# Single replacements in a minibinder against bacterial ferredoxin III

The binder covers a surface of bacterial ferredoxin III that runs from aromatic side chains and an exposed strand edge, across cysteine-bearing loops, to neighbouring helices. It is a helical minibinder of 86 residues and meets this surface mainly through helices 3 and 4 and the loop between them.

Target sequence: MSFVTFTTRNGTPWTPKYLTAIDQELCIGCGRCYKVCTMGVLKLMGTNEDGDMCDPFDDDDGEIERKVMTIDNAGNCIGCSSCNAVCGTNAQKHEALAA

Starting binder sequence: SIENLFNAILSEPDDDLVRDLKSKARELQIVYNRKKSQGISDDEATAVSAILSQSKQAIDLYSESAREYYINAMTKQIERMIRLLQ

The predicted pose of the binder on its target:
Amino acid sequence: MSFVTFTTRNGTPWTPKYLTAIDQELCIGCGRCYKVCTMGVLKLMGTNEDGDMCDPFDDDDGEIERKVMTIDNAGNCIGCSSCNAVCGTNAQKHEALAA
Amino acid sequence: SIENLFNAILSEPDDDLVRDLKSKARELQIVYNRKKSQGISDDEATAVSAILSQSKQAIDLYSESAREYYINAMTKQIERMIRLLQ
């Protein structure tokens, strides 16, 4: 199995690790990963008391129990891992991409 | 260390892309040093270290098209880290 890998000027390989999952049980909805991602990979969502996803900014009837980060455009990820670095609950999985 | 990563990036020879990245890294260094003196969390320090390490990796890429792509991406992420730490 080979992975997408780049080579530095000194010949050292670098294999980017791409965001593949967010554990909704560990995610606290802090938004740090969303703020650092410039590629539009992430989307903040709300959950209601039934566990259904809802609009995190439409709380007119008090339905939102908690907020969680979700993956919206996984294909935009460049594998920089900045979102993983700012995640305080280690909720994210990052994997090499098969070449 | 984070200090070594800053020094490595800021000592890179300029070109049009690296110049912009270095400018933002210098700004991040100022903000980081202020935050460190006030009490920086392990999560924040880890984020700074990762962004700087990835920025140095981008500068060091052999392929010019990949280098341009990642340098531009990392410059924007340095800008956002500056905001996160303020």

All structures, and all judgements of whether binding rises, falls or holds, are computed rather than measured. Each trial makes one replacement in the reference, the best design so far, which is initially the starting binder. A replacement is carried forward only where stated.

## Trial 1: Arg80 to Thr

The Arg80 to Thr variant's predicted binding parallels that of the reference. On helix 4, arginine hydrogen-bonds to the backbone of target Lys35 and Cys37 and rests against Val36 and Thr38. Threonine keeps only the Val36 contact, suggesting that those hydrogen bonds bring little net benefit.

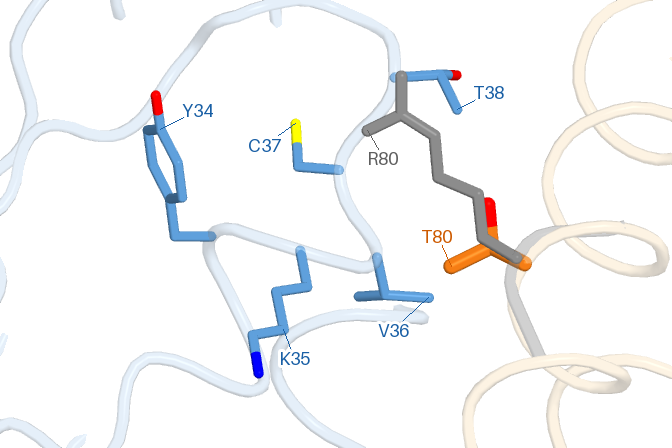
Arg80 to Thr near target Lys35 to Thr38, with the old side chain gray, the new one orange and target residues blue. Only one of the repeated predictions is pictured each time, with dashes for its possible hydrogen bonds; the text follows the consensus of the predictions, so the two can differ.

## Trial 2: Gln57 to Ile

Computed against the reference, Gln57 to Ile is positive for binding. Both side chains reach from helix 3 to target Trp14, but branched, nonpolar isoleucine probably suits the indole ring better. Binder Leu61 loses its packing with target Phe6, and binder Gln77 its hydrogen bond to target Ser82. The variant nevertheless becomes the reference.

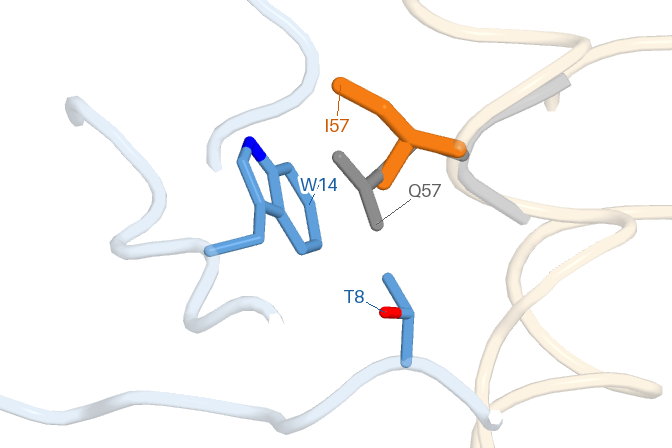
Gln57 to Ile, with target Thr8 and Trp14.

## Trial 3: Ile59 to Tyr

Ile59 to Tyr is predicted to render the binder neither more nor less potent. This helix 3 isoleucine only grazes target Arg9, and the larger tyrosine finds no lasting partner on the target.

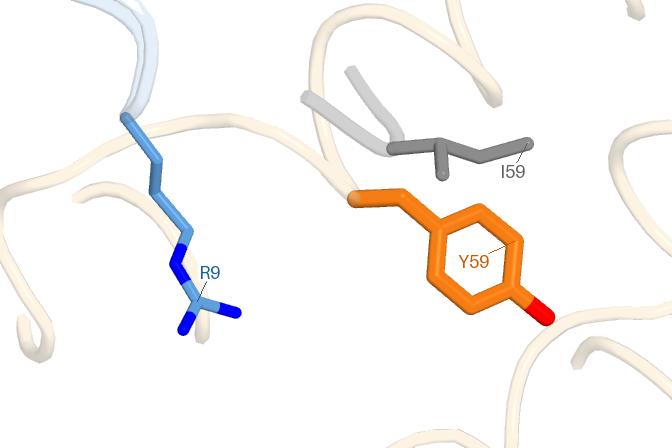
Ile59 to Tyr, with target Arg9.

## Trial 4: Ala47 to Val

The Ala47 to Val variant matches the reference in modelled binding. On helix 3, alanine lies against target Ala85 and Val86, whereas valine meets only Val86. Hydrogen bonds appear from binder Gln77 to target Ser82 and from binder Arg80 to the target Tyr34 backbone, without net advantage.

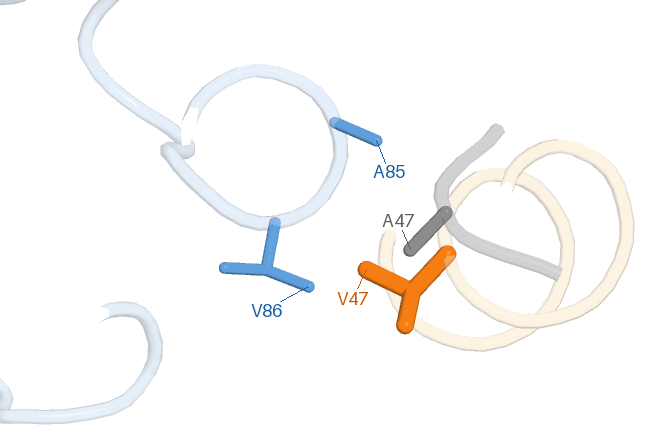
Ala47 to Val, with target Ala85 and Val86.

## Trial 5: Arg80 to Leu

For Arg80 to Leu, computed binding is flat against the reference. Leucine keeps contact with target Thr38 but gives up Val36 and Lys35, including the backbone hydrogen bond. Binder Gln77 regains its bond to target Ser82, which may compensate.

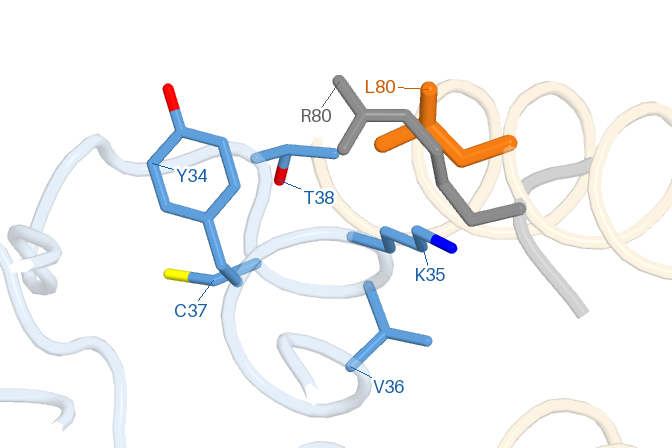
Arg80 to Leu, with target Lys35, Val36 and Thr38.

## Trial 6: Arg80 to Phe

Arg80 to Phe leaves predicted potency about the same. The ring lies against target Lys35 and Val36, without arginine's hydrogen bond or Thr38 contact. Binder Gln77 bonds to target Ser82, while binder Leu84 parts from target Lys35, so gains and losses may cancel.

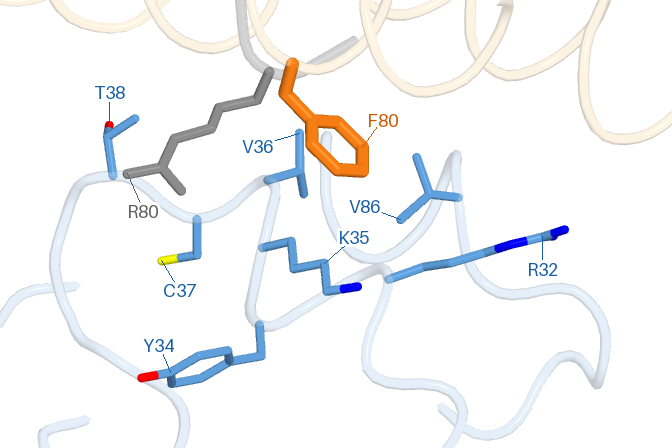
Arg80 to Phe, with target Lys35, Val36 and Thr38.

## Trial 7: Met74 to Val

The Met74 to Val variant is expected to bind about as well as the reference. Methionine, on helix 4, only brushes target Cys80 and Ser82, and valine makes no persistent contact, so little seems to be lost. Contacts gained elsewhere, including binder Thr46 with target Ala85, bring no evident benefit.

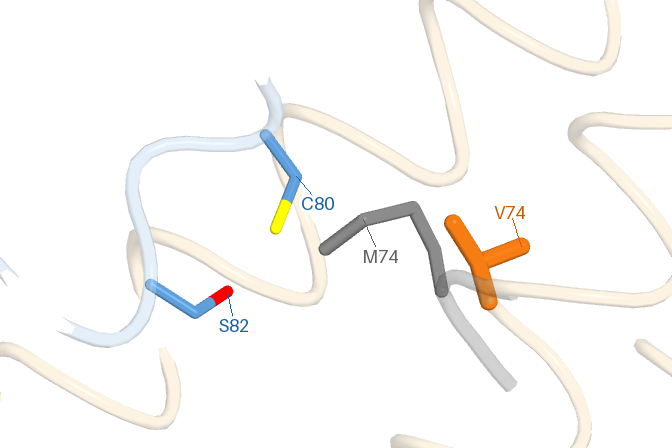
Met74 to Val, with target Cys80 and Ser82.

## Trial 8: Ile57 to Thr

The computed effect of Ile57 to Thr on binding is neutral. Threonine preserves the contact with target Trp14, and binder Gln54 gains a hydrogen bond to the target Gly79 backbone. Threonine and isoleucine both branch at the beta carbon, so shape may matter here as much as hydrophobicity.

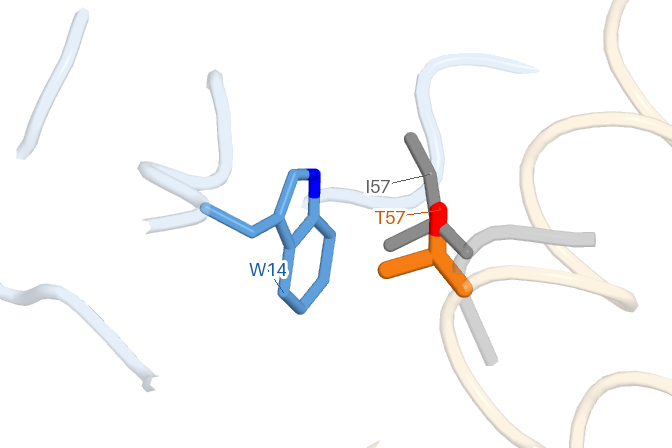
Ile57 to Thr, with target Trp14.

## Trial 9: Gln54 to His

Gln54 to His makes the binder no more or less potent in the prediction. On helix 3, histidine retains glutamine's contact with target Cys80, hydrogen-bonds to its backbone and also reaches Trp14. Binder Gln77 gains a bond to target Thr38. The contacts do not explain why these additions yield nothing.

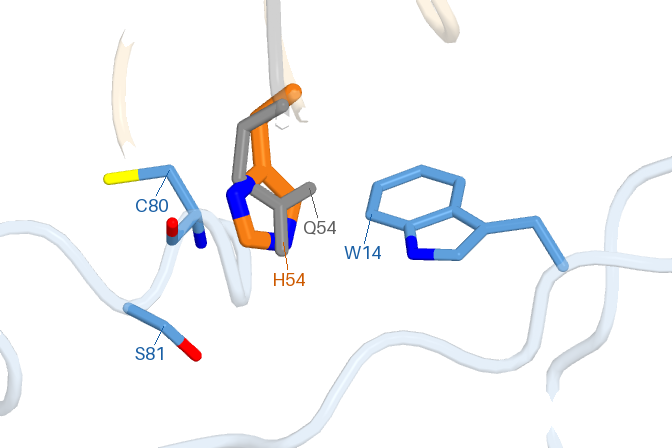
Gln54 to His, with target Trp14, Cys80 and Ser81.

## Trial 10: Ala66 to Glu

The Ala66 to Glu variant's predicted binding is level with the reference. Either helix 4 residue touches target Phe6, and binder Gln77 recovers its bond to target Ser82. Glutamate's methylene groups may stand in for alanine's methyl, leaving the charge in solvent.

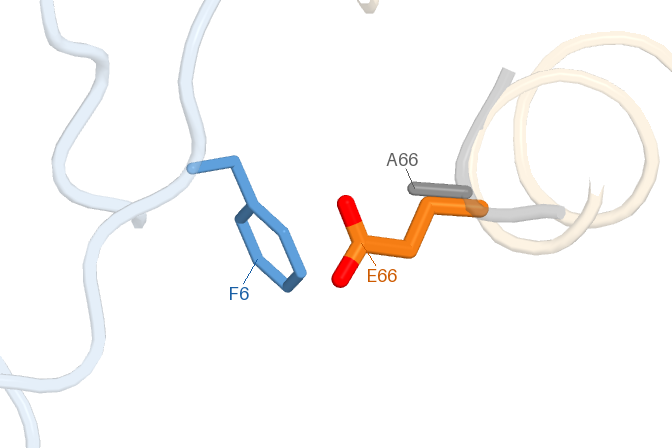
Ala66 to Glu, with target Phe6.

## Trial 11: Leu61 to Ser

Computed against the reference, Leu61 to Ser is strongly negative for binding. From the loop between helices 3 and 4, leucine lightly touches target Phe6, Thr7, Thr8, Arg9 and Trp14. The serine variant cannot be placed reliably on the target. A small polar group may fail to support the loop beside this aromatic patch.

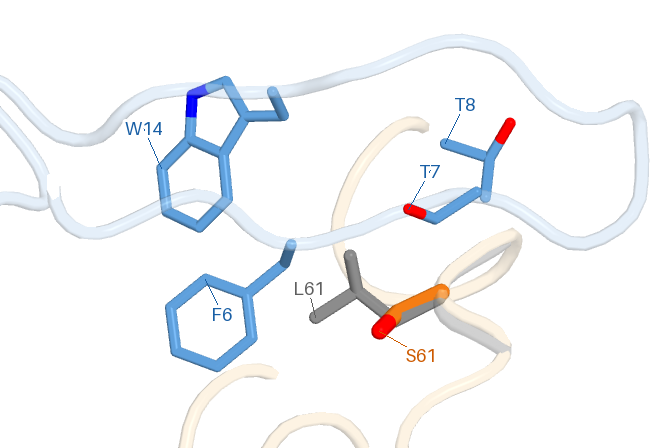
Leu61 to Ser, overlaid on the reference pose, with target Phe6, Thr7, Thr8 and Trp14.

## Trial 12: Leu61 to Tyr

Leu61 to Tyr is predicted to render the binder far less potent. No dependable bound arrangement emerges, so new contacts are unknown. The bulky, rigid ring may not fit the space leucine occupies near target Phe6 and Trp14.

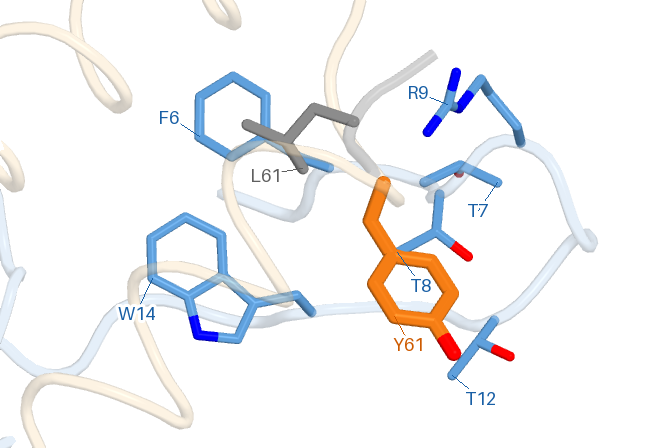
Leu61 to Tyr, overlaid on the reference pose, with target Phe6, Arg9, Thr12 and Trp14.

## Trial 13: Gln77 to Glu

The Gln77 to Glu variant outperforms the reference in predicted binding. On helix 4, glutamine leans against target Val36, whereas glutamate sits against Thr38 and hydrogen-bonds to both Thr38 and Ser82. A carboxylate is a stronger acceptor than an amide and probably bridges these hydroxyls better. Glu77 joins Ile57 in the new reference.

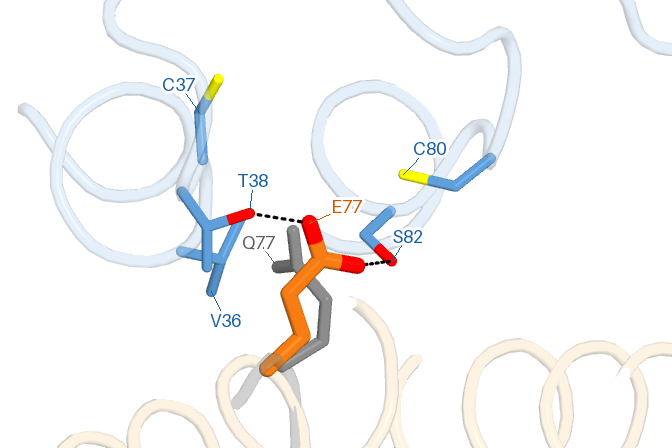
Gln77 to Glu, with target Val36, Thr38 and Ser82.

## Trial 14: Thr46 to Ala

Thr46 to Ala gives a flat computed outcome for binding. Neither residue at this helix 3 position engages the target consistently, which probably explains the tolerance.

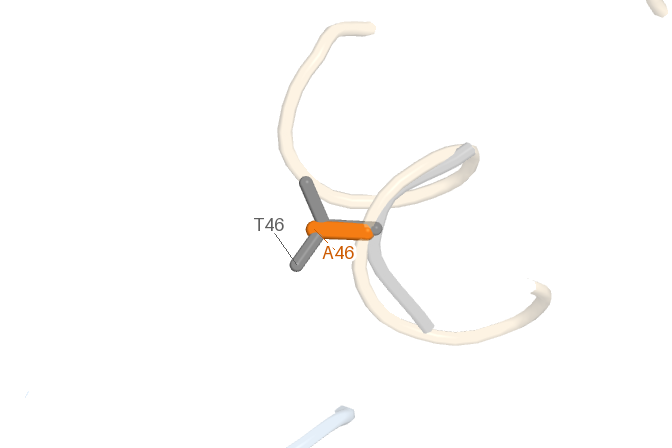
Thr46 to Ala, with no target residue close enough to draw.

## Trial 15: Leu61 to Met

Leu61 to Met sharply lowers predicted potency. Although methionine is nonpolar and similar in size, the variant has no trustworthy placement on the target. Leucine's light contacts around target Phe6 and Trp14 do not account for so large a loss; its particular branched shape may hold the loop in position.

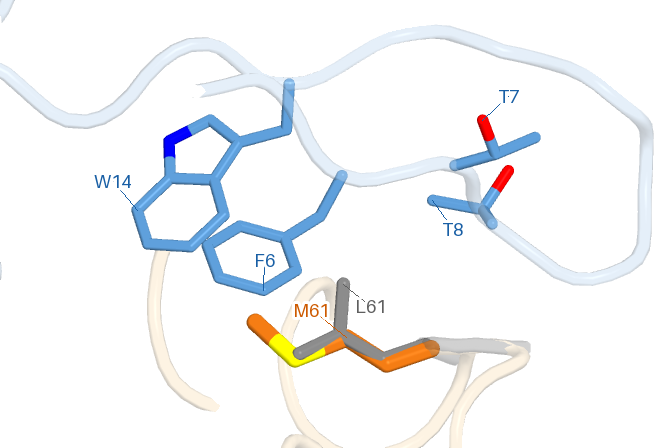
Leu61 to Met, overlaid on the reference pose, with target Phe6, Thr7, Thr8 and Trp14.

## Trial 16: Arg80 to Ala

The Arg80 to Ala variant surpasses the reference in modelled binding. Alanine retains target Val36 but loses the Thr38 contact and the backbone bonds to Lys35 and Cys37. Meanwhile, binder Glu77 gains a hydrogen bond to the target Thr38 backbone and contact with Cys80.

Removing arginine may free Glu77 to settle against the target. Threonine, leucine and phenylalanine were tested only alongside Gln77, so the benefit need not be unique to alanine. Ala80 is carried into the reference.

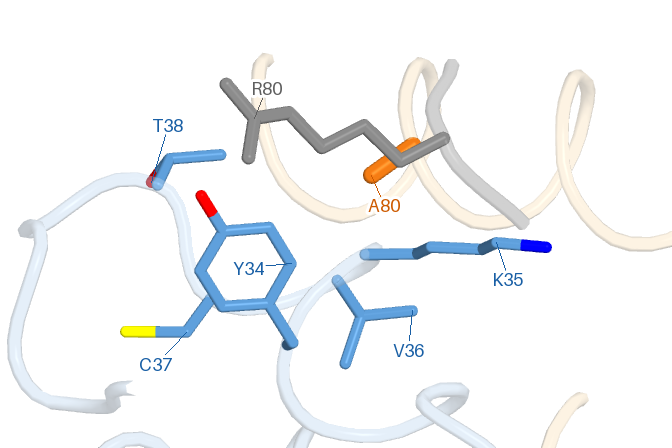
Arg80 to Ala, with target Lys35, Val36, Cys37 and Thr38.

## Trial 17: Thr46 to Ala

Computed against the updated reference, Thr46 to Ala is again neutral for binding. With Ala80 present, neither side chain at position 46 holds a stable contact with the target.

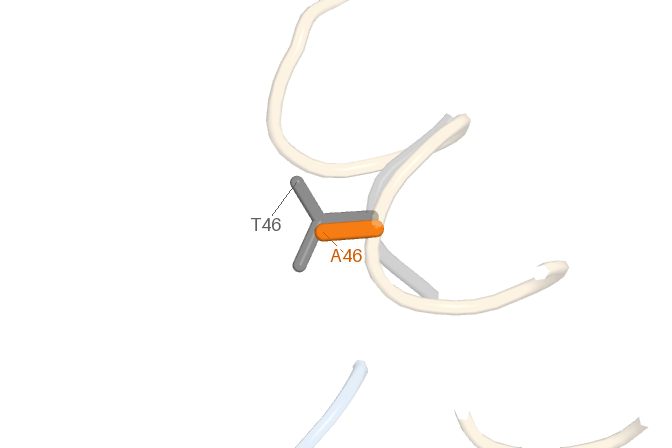
Thr46 to Ala, with no target residue within drawing range.

## Trial 18: Lys76 to Leu

Lys76 to Leu is expected to leave potency essentially unchanged. Both helix 4 side chains rest against target Thr38, suggesting that the contact uses their hydrocarbon portions and needs no positive charge.

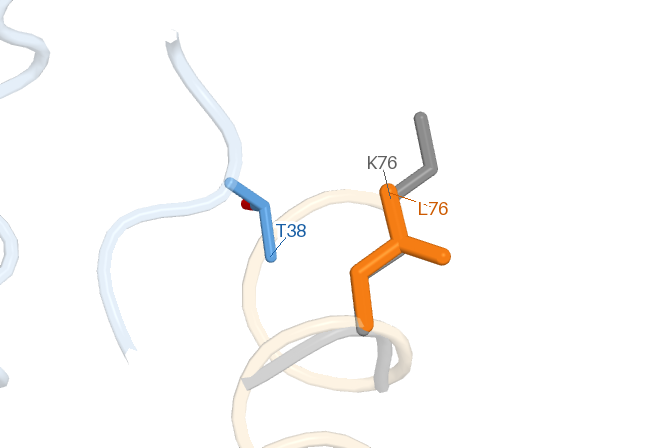
Lys76 to Leu, with target Thr38.

## Trial 19: Asp43 to Gln

The Asp43 to Gln variant's predicted binding parallels that of the reference. Aspartate, on helix 3, skims target Arg32, Ala85 and Gly88. Glutamine contacts Val86 and hydrogen-bonds to the backbone of Ala85 and Val86. At the interface rim, such bonds may merely replace bonds to water.

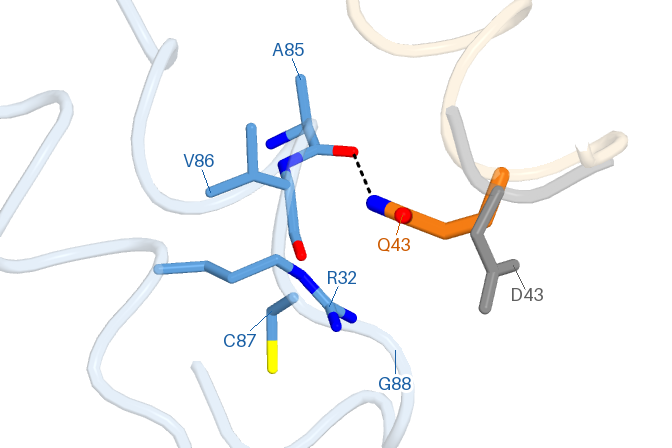
Asp43 to Gln, with target Arg32, Ala85, Val86 and Gly88.

## Gln57 to Ile, Gln77 to Glu and Arg80 to Ala together

The best design is the trial 16 variant, which combines these replacements and is predicted to bind far better than the start.

Final binder sequence: SIENLFNAILSEPDDDLVRDLKSKARELQIVYNRKKSQGISDDEATAVSAILSQSKIAIDLYSESAREYYINAMTKEIEAMIRLLQ

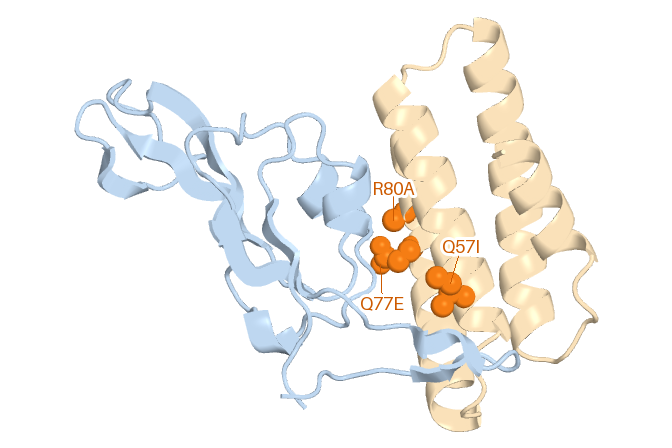
The final complex, with the target pale blue, the binder pale orange, and Ile57, Glu77 and Ala80 as orange spheres.

At the target's aromatic patch, the predictions favor a beta-branched side chain at binder position 57, isoleucine or threonine, against Trp14, and leucine specifically at position 61. Binder Ala66, Tyr69 and Tyr70 cover target Phe6 and Ile78, while binder Asp60 and Tyr62 pair backbone to backbone with target Arg9 and Thr7. Of these supporting positions only 66 was varied, so the others' importance is inferred from structure.

Between target Thr38 and Ser82, the predictions favor glutamate at binder position 77, accompanied by a small alanine at 80 against target Val36. Binder positions 43, 46, 47, 54, 59, 66, 74 and 76 tolerate the replacements tried, and added hydrogen bonds alone do not ensure better predicted binding. The predictions argue against keeping Arg80 beside Glu77 and, above all, against replacing Leu61, even with another hydrophobic residue.